User: The target here is a glutaredoxin domain-containing protein from Dehalococcoidia bacterium, possibly one domain of a longer chain, and the binder is a nanobody. Numbers simply count along each chain as shown.
Target sequence: MPESVILYTVPHCGTCDRARAGLTDEGIDFEERNIMTRRDWFNEAAGYSISVPVILRGQKVQIGWGRSMGCLFQ
Starting nanobody: DVQLVESGGGLVQPGGSLRLSCAASGRIFSILASGWFRQAPGKAREFVVAITSSGSTDDAVSLEGRFTISRDNAKNTVYLQINSLRPEDTAVYYCASIILLSASSSSGGDRELYWGQGTLVTVSS

This is the structural model for those sequences.
């Protein structure tokens, strides 16, 4: 089954930029959700973390990218 | 295994101040970030403020800087100082922390968000 991938981000976050690049380099098709543009996306991300990026891969939740937990909300 | 326990809630008058604590216990390698959320009756949970292990902070702009987070690494404890309390600040306050249980640096499956049970703050005249 194709894995559904969602990437939650904020603008101006280096870790989010690296996550986006990493998923792209792996050939992973994903939907990016900028949590500063929609209240429902902010609320979704807040259910999983207090930082971005948050990456949902099927049932798996990943907080951060590589060795970084990422950037705080806002 | 890992537990976050909030304390310090109670009844306060408008204009007053209150300090909440959130103590972490259990098997913890590192606390990467901690934050405070609140939920007023009948409303969705709302972000208040957070702090990273390096000391960087970020807070909700609508709260006008009245909420200050700090941490005491020796005690694995995070504090929320609430100043100039208003009736609309009445809520259950929850702490949350991103915790690393072991020294893994892999793809983030070893970072987990933990929540406390909440502590009630009531602001009345």
What does the site look like, and how does the starting nanobody sit on it?

Model: Glutaredoxins are small proteins that carry out thiol-disulfide chemistry. The site runs from the target's helical stretch F42 to Y48 into the loop S49 to S51, takes in strand residues Q62 and I63, and continues through the loops G64 to M69 and L72 to Q74. Much of it is greasy, with some polar edges and exposed backbone.

In the starting model, the nanobody's CDR1 residues L32 and A33 lie against target M69, and A33 also meets I50. From CDR2, A50, T52 and D58 cover target L72. In CDR3, I98 sits between I50 and I63, R111 hydrogen-bonds to the backbone of I63 and G66, and L113 rests on Y48 and S49. Framework residues F37 and F47 add contacts near F42, A46 and I50. All of this, structures and binding effects alike, is computational prediction, not measurement.

User: Take D58->Y/S107->H first, one swap in CDR2 and one in CDR3. How does that mutant do?

Model: It scores level with the starting nanobody, so the start remains the working design. D58 touches target L72 and Q74; Y58 keeps L72 but loses Q74. S107 makes a hydrogen bond from its own backbone to Q62, and H107 only grazes that residue. The contacts lost look modest, and the tyrosine ring may make up for some of them on greasy L72.

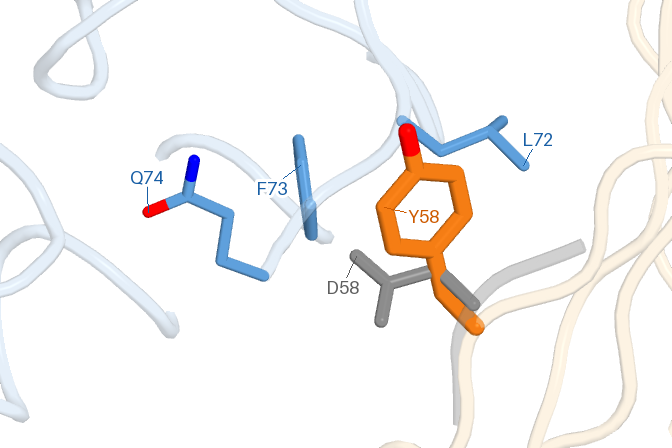
Close-up of D58->Y near target L72, F73 and Q74, with the old side chain gray, the new one orange and the target residues blue. Each close-up shows one of several predicted models, with close polar atoms joined by dashes; only those that persist from model to model count as bonds in the text.

User: Now S105->E/G108->H, both in CDR3.

Model: This mutant scores above the start and becomes the working design. S105 lightly touches target G66 and R67, while E105 has no lasting contact. G108 has no side chain and only brushes Q62 and I63; H108 lies firmly against Q62. A plausible reason is that histidine offers a polar, aromatic surface where glycine offers almost nothing. The swaps come together, though, so the gain can't be assigned to either one.

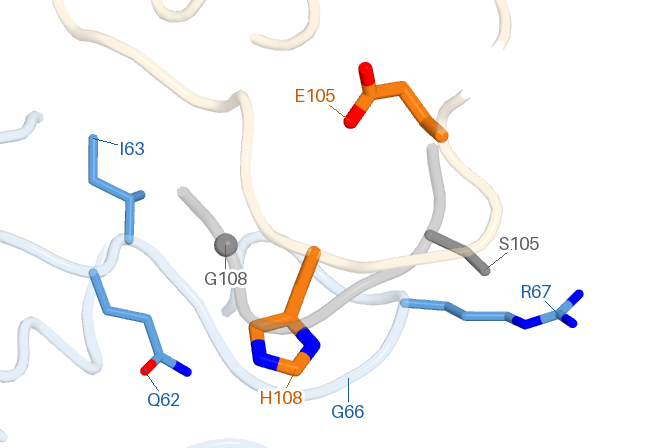
Close-up of G108->H and S105->E, with target Q62, I63, G66 and R67.

User: With E105 and H108 in place, what about S34->V in CDR1 together with L113->V in CDR3?

Model: The pair is predicted to destabilize the complex, so the working design stands. V34 touches target I50 only lightly, just as S34 does. The visible difference is at 113, where L113 reaches Y48, S49 and I50 but V113 keeps only S49. The shorter side chain probably covers less of this surface, although the double swap leaves some doubt about which change matters.

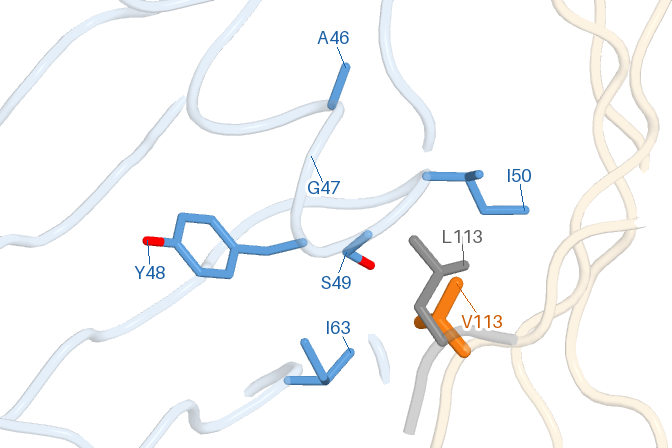
Close-up of L113->V, with target A46, G47, Y48, S49, I50 and I63.

User: And T52->S/D58->S, two swaps within CDR2?

Model: Together they are predicted to stabilize the complex, and the mutant becomes the working design. T52 meets target M69 and L72, while S52 keeps only L72. D58 rests on L72; S58 does too, and its side chain adds a hydrogen bond to the backbone of F73. I98 also regains its contact with I63. The new hydrogen bond is a likely contributor, since serine is small and polar, but the two swaps aren't separated.

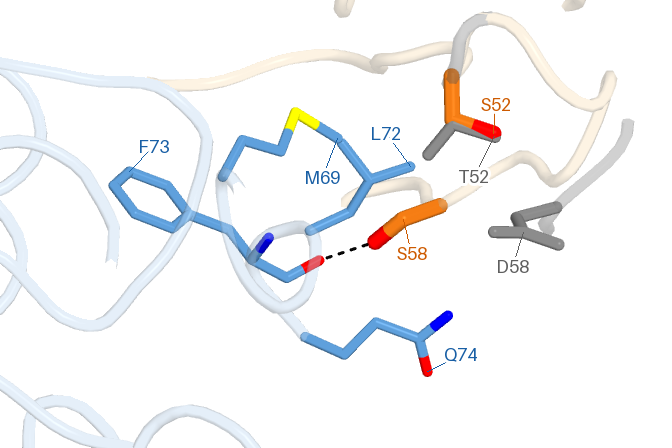
Close-up of D58->S and T52->S, the old binder laid onto the new pose, with target M69, L72, F73 and Q74.

User: Next is G35->F in CDR1 with T57->L in CDR2.

Model: That mutant falls far below the working design, which is kept. G35 lightly touches target I50 and T57 lightly touches L72. With both replaced, the model no longer settles on a dependable arrangement, so there are no new contacts to interpret. A large ring replacing glycine may simply not fit, but this pair can't show whether F35 or L57 is to blame.

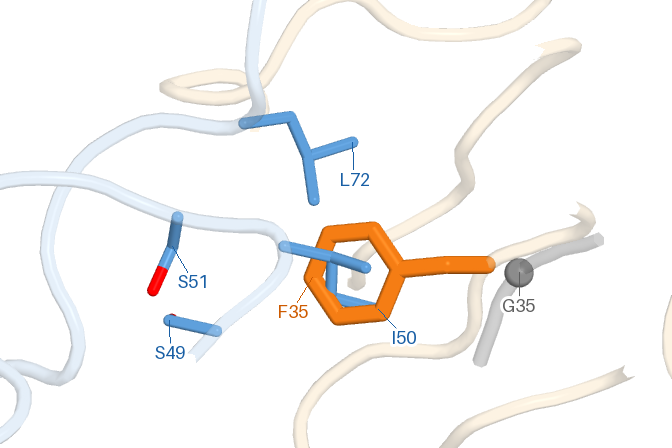
Close-up of G35->F, the variant laid onto the earlier design's pose, with target S49, I50, S51 and L72.

User: What if S52->L and I98->W are made together, in CDR2 and CDR3?

Model: The predicted loss is large, and the working design is unchanged. S52 sits on target L72, and I98 fills the space between I50 and I63. The mutant's placement is too uncertain to say what L52 or W98 touches. Both side chains are bigger than the ones they replace, so crowding is a reasonable guess, with the blame unassigned.

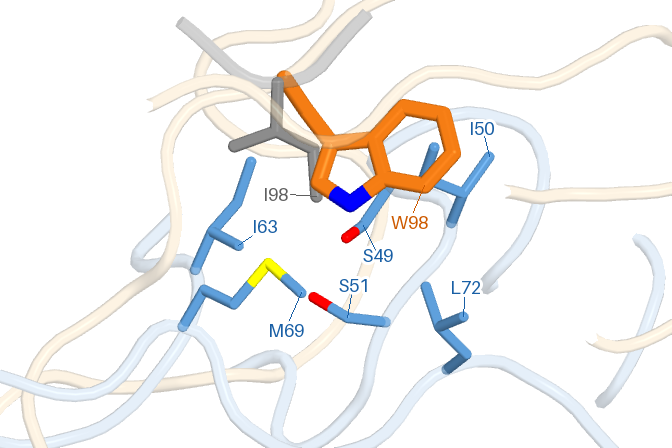
Close-up of I98->W, the variant laid onto the earlier design's pose, with target S49, I50, S51, I63, M69 and L72.

User: Then A50->L/A96->W, again pairing CDR2 with CDR3.

Model: It scores far below the working design, which stays. A50 lies on target L72, and A96 skims I50. Once again the prediction gives no trustworthy position for the mutant, so what L50 and W96 would contact is unknown. Two small alanines become much bulkier, which suggests a space problem at one or both positions.

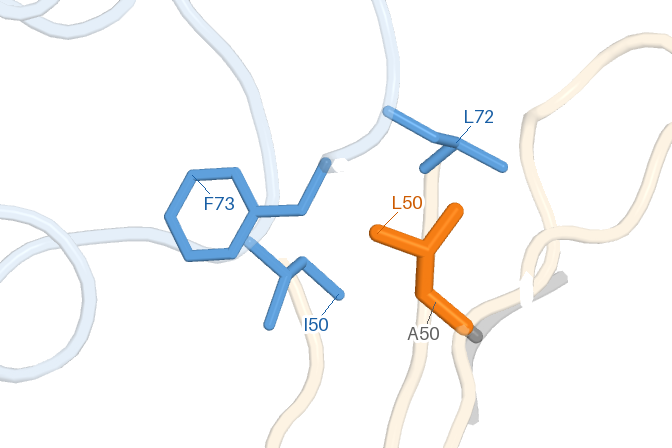
Close-up of A50->L, the variant laid onto the earlier design's pose, with target I50, L72 and F73.

User: How about A50->V alone?

Model: Even this single swap is predicted to destabilize the complex badly, so A50 remains. Here the contacts are readable: V50 keeps target L72 and even adds I50. Meanwhile I98 loses its hold on I63. Valine's extra bulk may disturb the close fit nearby, but the contact list alone doesn't account for so large a drop.

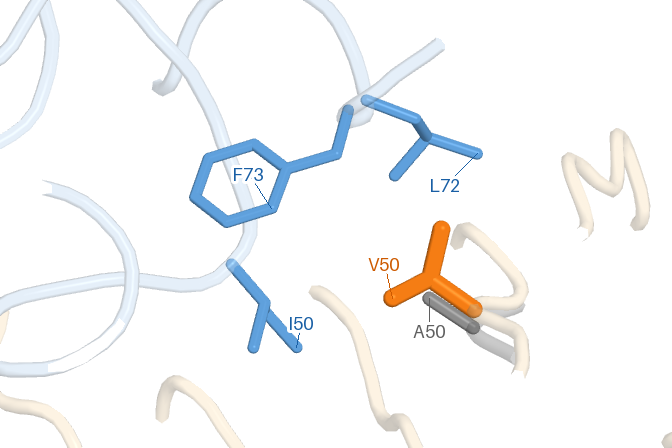
Close-up of A50->V, with target I50, L72 and F73.

User: Let's consider A33->S in CDR1 with L113->I in CDR3.

Model: The mutant drops far below the working design and is set aside. A33 touches target I50 and M69, but S33 keeps only I50. L113 covers Y48, S49 and I50, and I113 gives up I50. F47 gains Q74 and I98 gains M69, yet these don't rescue the score. Putting a polar hydroxyl near greasy M69 could be part of the cost, though the pair leaves that open.

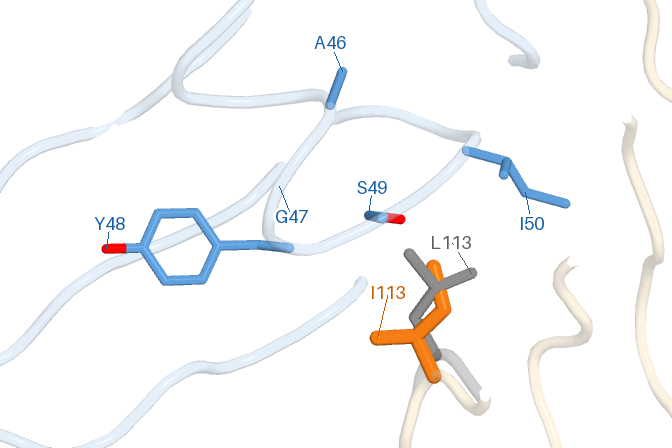
Close-up of L113->I, with target A46, G47, Y48, S49 and I50.

User: And L113->N by itself?

Model: There is no real change in predicted binding, and the working design keeps L113. N113 still rests on target Y48 and S49 but loses I50, the same contacts I113 shows. Elsewhere, F37 picks up F73 and F47 picks up Q74, while S52 loses L72. These shifts may roughly cancel. The result also means that losing the 113 contact with I50 isn't enough, on its own, to explain a large drop.

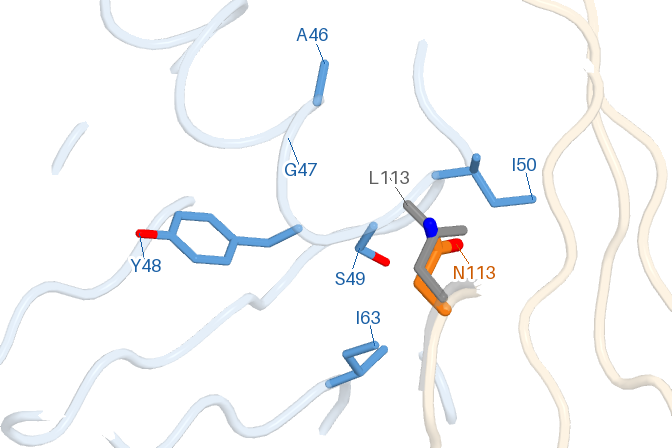
Close-up of L113->N, with target A46, G47, Y48, S49, I50 and I63.

User: Now a single swap at the centre of CDR3's contacts, I98->Q.

Model: Q98 is predicted to destabilize the complex severely, so I98 stays. The isoleucine sits against target I50 and I63, both greasy. With glutamine there, no reliable pose emerges and its contacts can't be read. The likely problem is polarity: an amide is a poor match for two isoleucines.

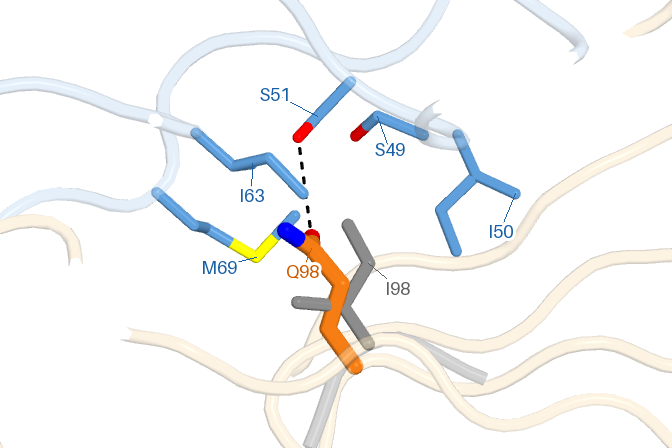
Close-up of I98->Q, with target S49, I50, S51, I63 and M69.

User: What about I98->T/S107->T, both in CDR3?

Model: This one also lands far below the working design, which carries on. T98 only skims target S49, I50 and I63, where I98 sits firmly on the last two. S107 lightly touches G66, and T107 has no stable contact. S52 also loses L72, and R111 loses its contact with I63. Threonine's smaller, more polar side chain probably fills the greasy spot less well, though S107->T is changed too.

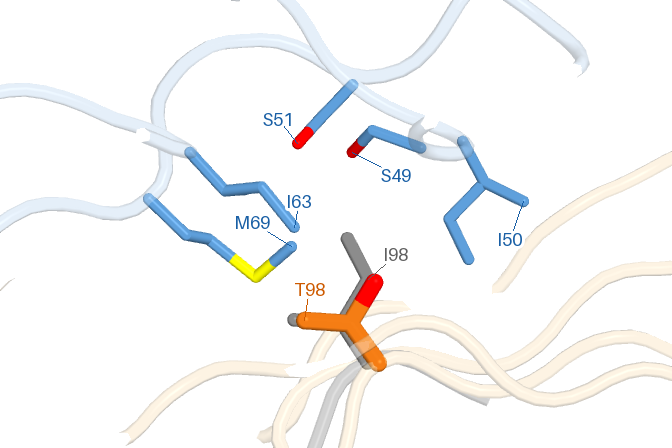
Close-up of I98->T, with target S49, I50, S51, I63 and M69.

User: Try G35->Y in CDR1 with T57->W in CDR2.

Model: The score is far lower, and the working design holds. G35 and T57 make only light contacts, with target I50 and L72 respectively. Replacing both leaves the binder without a well-defined position, so nothing can be said about new contacts. Two large aromatic rings may be too much for the space, but the pair doesn't show which one matters.

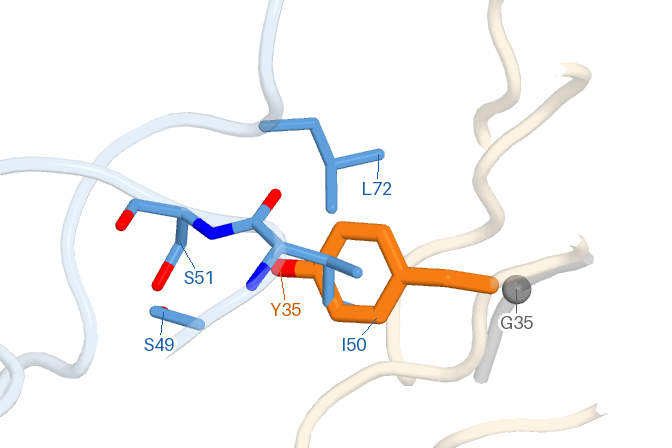
Close-up of G35->Y, the variant laid onto the earlier design's pose, with target S49, I50, S51 and L72.

User: Then S34->Y in CDR1 and S106->L in CDR3?

Model: Another large predicted loss, with the working design retained. S34 brushes target I50, and S106 has no lasting target contact. The mutant has no pose firm enough to interpret, so the contacts don't explain the result. Y34 is much larger than serine and may crowd the area, but L106 could equally be responsible.

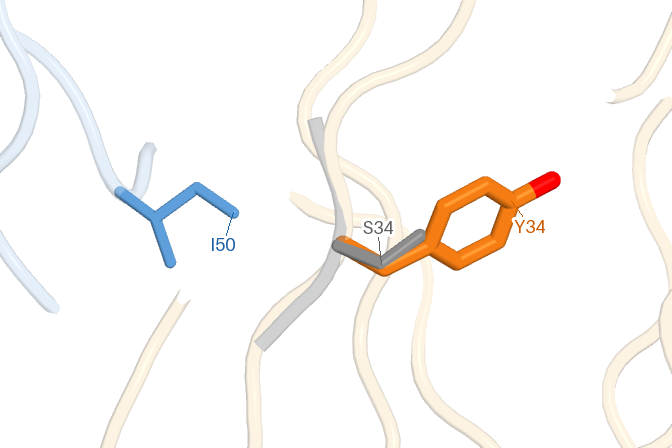
Close-up of S34->Y, the variant laid onto the earlier design's pose, with target I50.

User: Does G35->Y behave differently without the swap at 57?

Model: No, it still scores far below the working design, so G35 is kept. This test isolates the position: tyrosine at 35 is enough to cause a large predicted loss. The model again can't place the mutant with confidence. Glycine leaves room beside target I50, and a bulky ring probably takes up space that the complex needs.

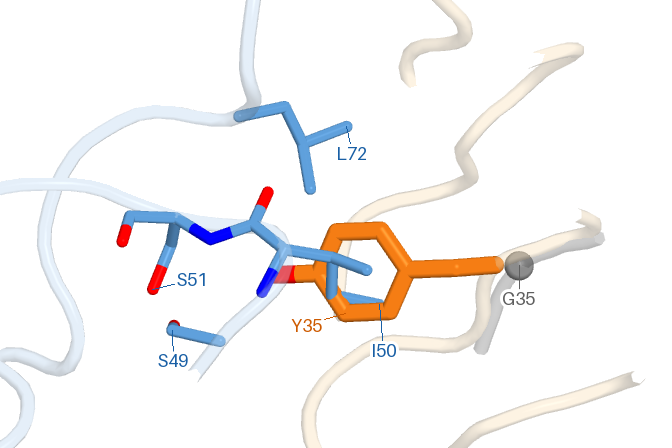
Close-up of G35->Y alone, the variant laid onto the earlier design's pose, with target S49, I50, S51 and L72.

User: Back to 113, with L113->F.

Model: F113 scores above L113, and this mutant becomes the working design. L113 rests on target Y48, S49 and I50. F113 keeps all three and adds G47. As a single swap, it gets the credit itself, and the likely reason is that the broad, greasy ring covers more of this surface.

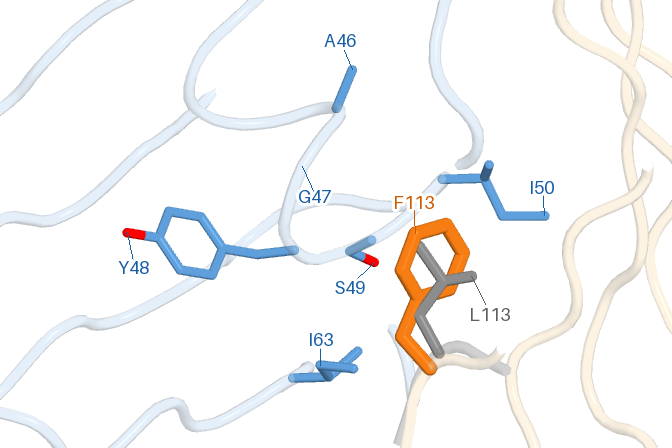
Close-up of L113->F, with target A46, G47, Y48, S49, I50 and I63.

User: And A33->P in CDR1, with F113 in place?

Model: It is predicted to destabilize the complex strongly, so A33 stays. P33 keeps target M69 but loses I50. A50 gains I50, while H108 loses W65 and G66, and R111 loses I63. Proline restricts the backbone, which may shift the loop and upset contacts farther away.

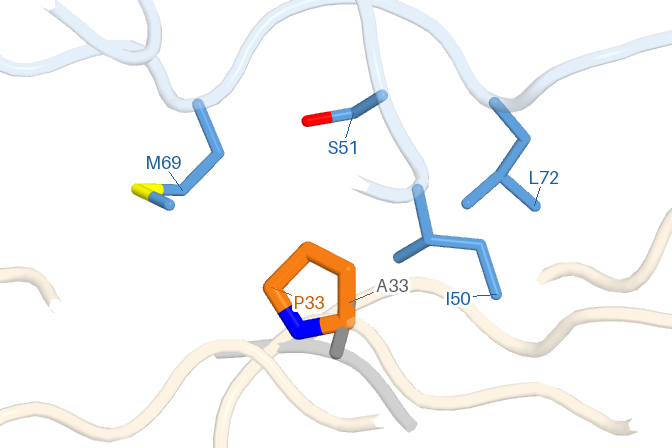
Close-up of A33->P, with target I50, S51, M69 and L72.

User: So which design comes out on top?

Model: The best is the mutant that added L113->F. Relative to the start it carries T52->S, D58->S, S105->E, G108->H and L113->F, and it scores far above it. The model is confident of its interface, but whether it really binds is unknown.
Final nanobody: DVQLVESGGGLVQPGGSLRLSCAASGRIFSILASGWFRQAPGKAREFVVAISSSGSTSDAVSLEGRFTISRDNAKNTVYLQINSLRPEDTAVYYCASIILLSASESSHGDREFYWGQGTLVTVSS

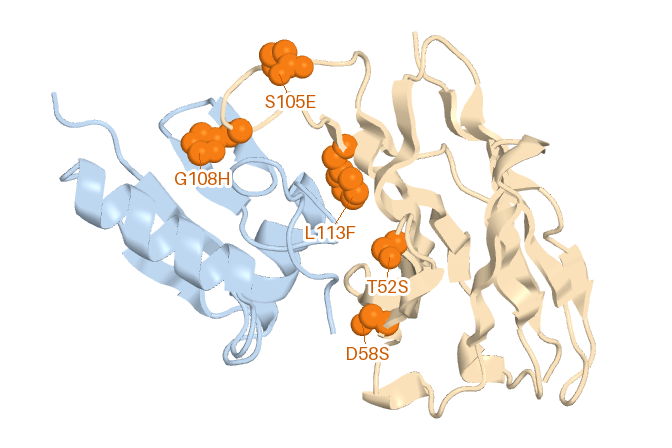
The whole final complex, target pale blue and binder pale orange, with the side chains that differ from the start as orange spheres.

User: What does this target want from a binder?

Model: The predictions favor a greasy core with small residues around it. At 98, isoleucine suits target I50 and I63; glutamine alone is very costly, and the pairs containing tryptophan or threonine also do badly. At 113, a broad greasy side chain works best: phenylalanine beats leucine over G47 to I50, asparagine matches leucine, and valine and isoleucine appear only in losing pairs.

Keep 50 as alanine against L72, since even valine is predicted to hurt. Keep 35 as glycine, because tyrosine alone is harmful. Alanine at 33 fits beside I50 and M69; proline is a poor choice, and serine is doubtful because it was tested only in a pair.

Around the edges, polar groups help to reach the target's backbone. R111 does this at I63, G66 and S68, S58 at F73, and H108 at G66 while also covering Q62 and W65. Serines at 52 and 58 are favored as a pair, as are E105 and H108, so their separate shares remain unknown. Above all, avoid adding bulk at 35 or 50, or polarity at 98.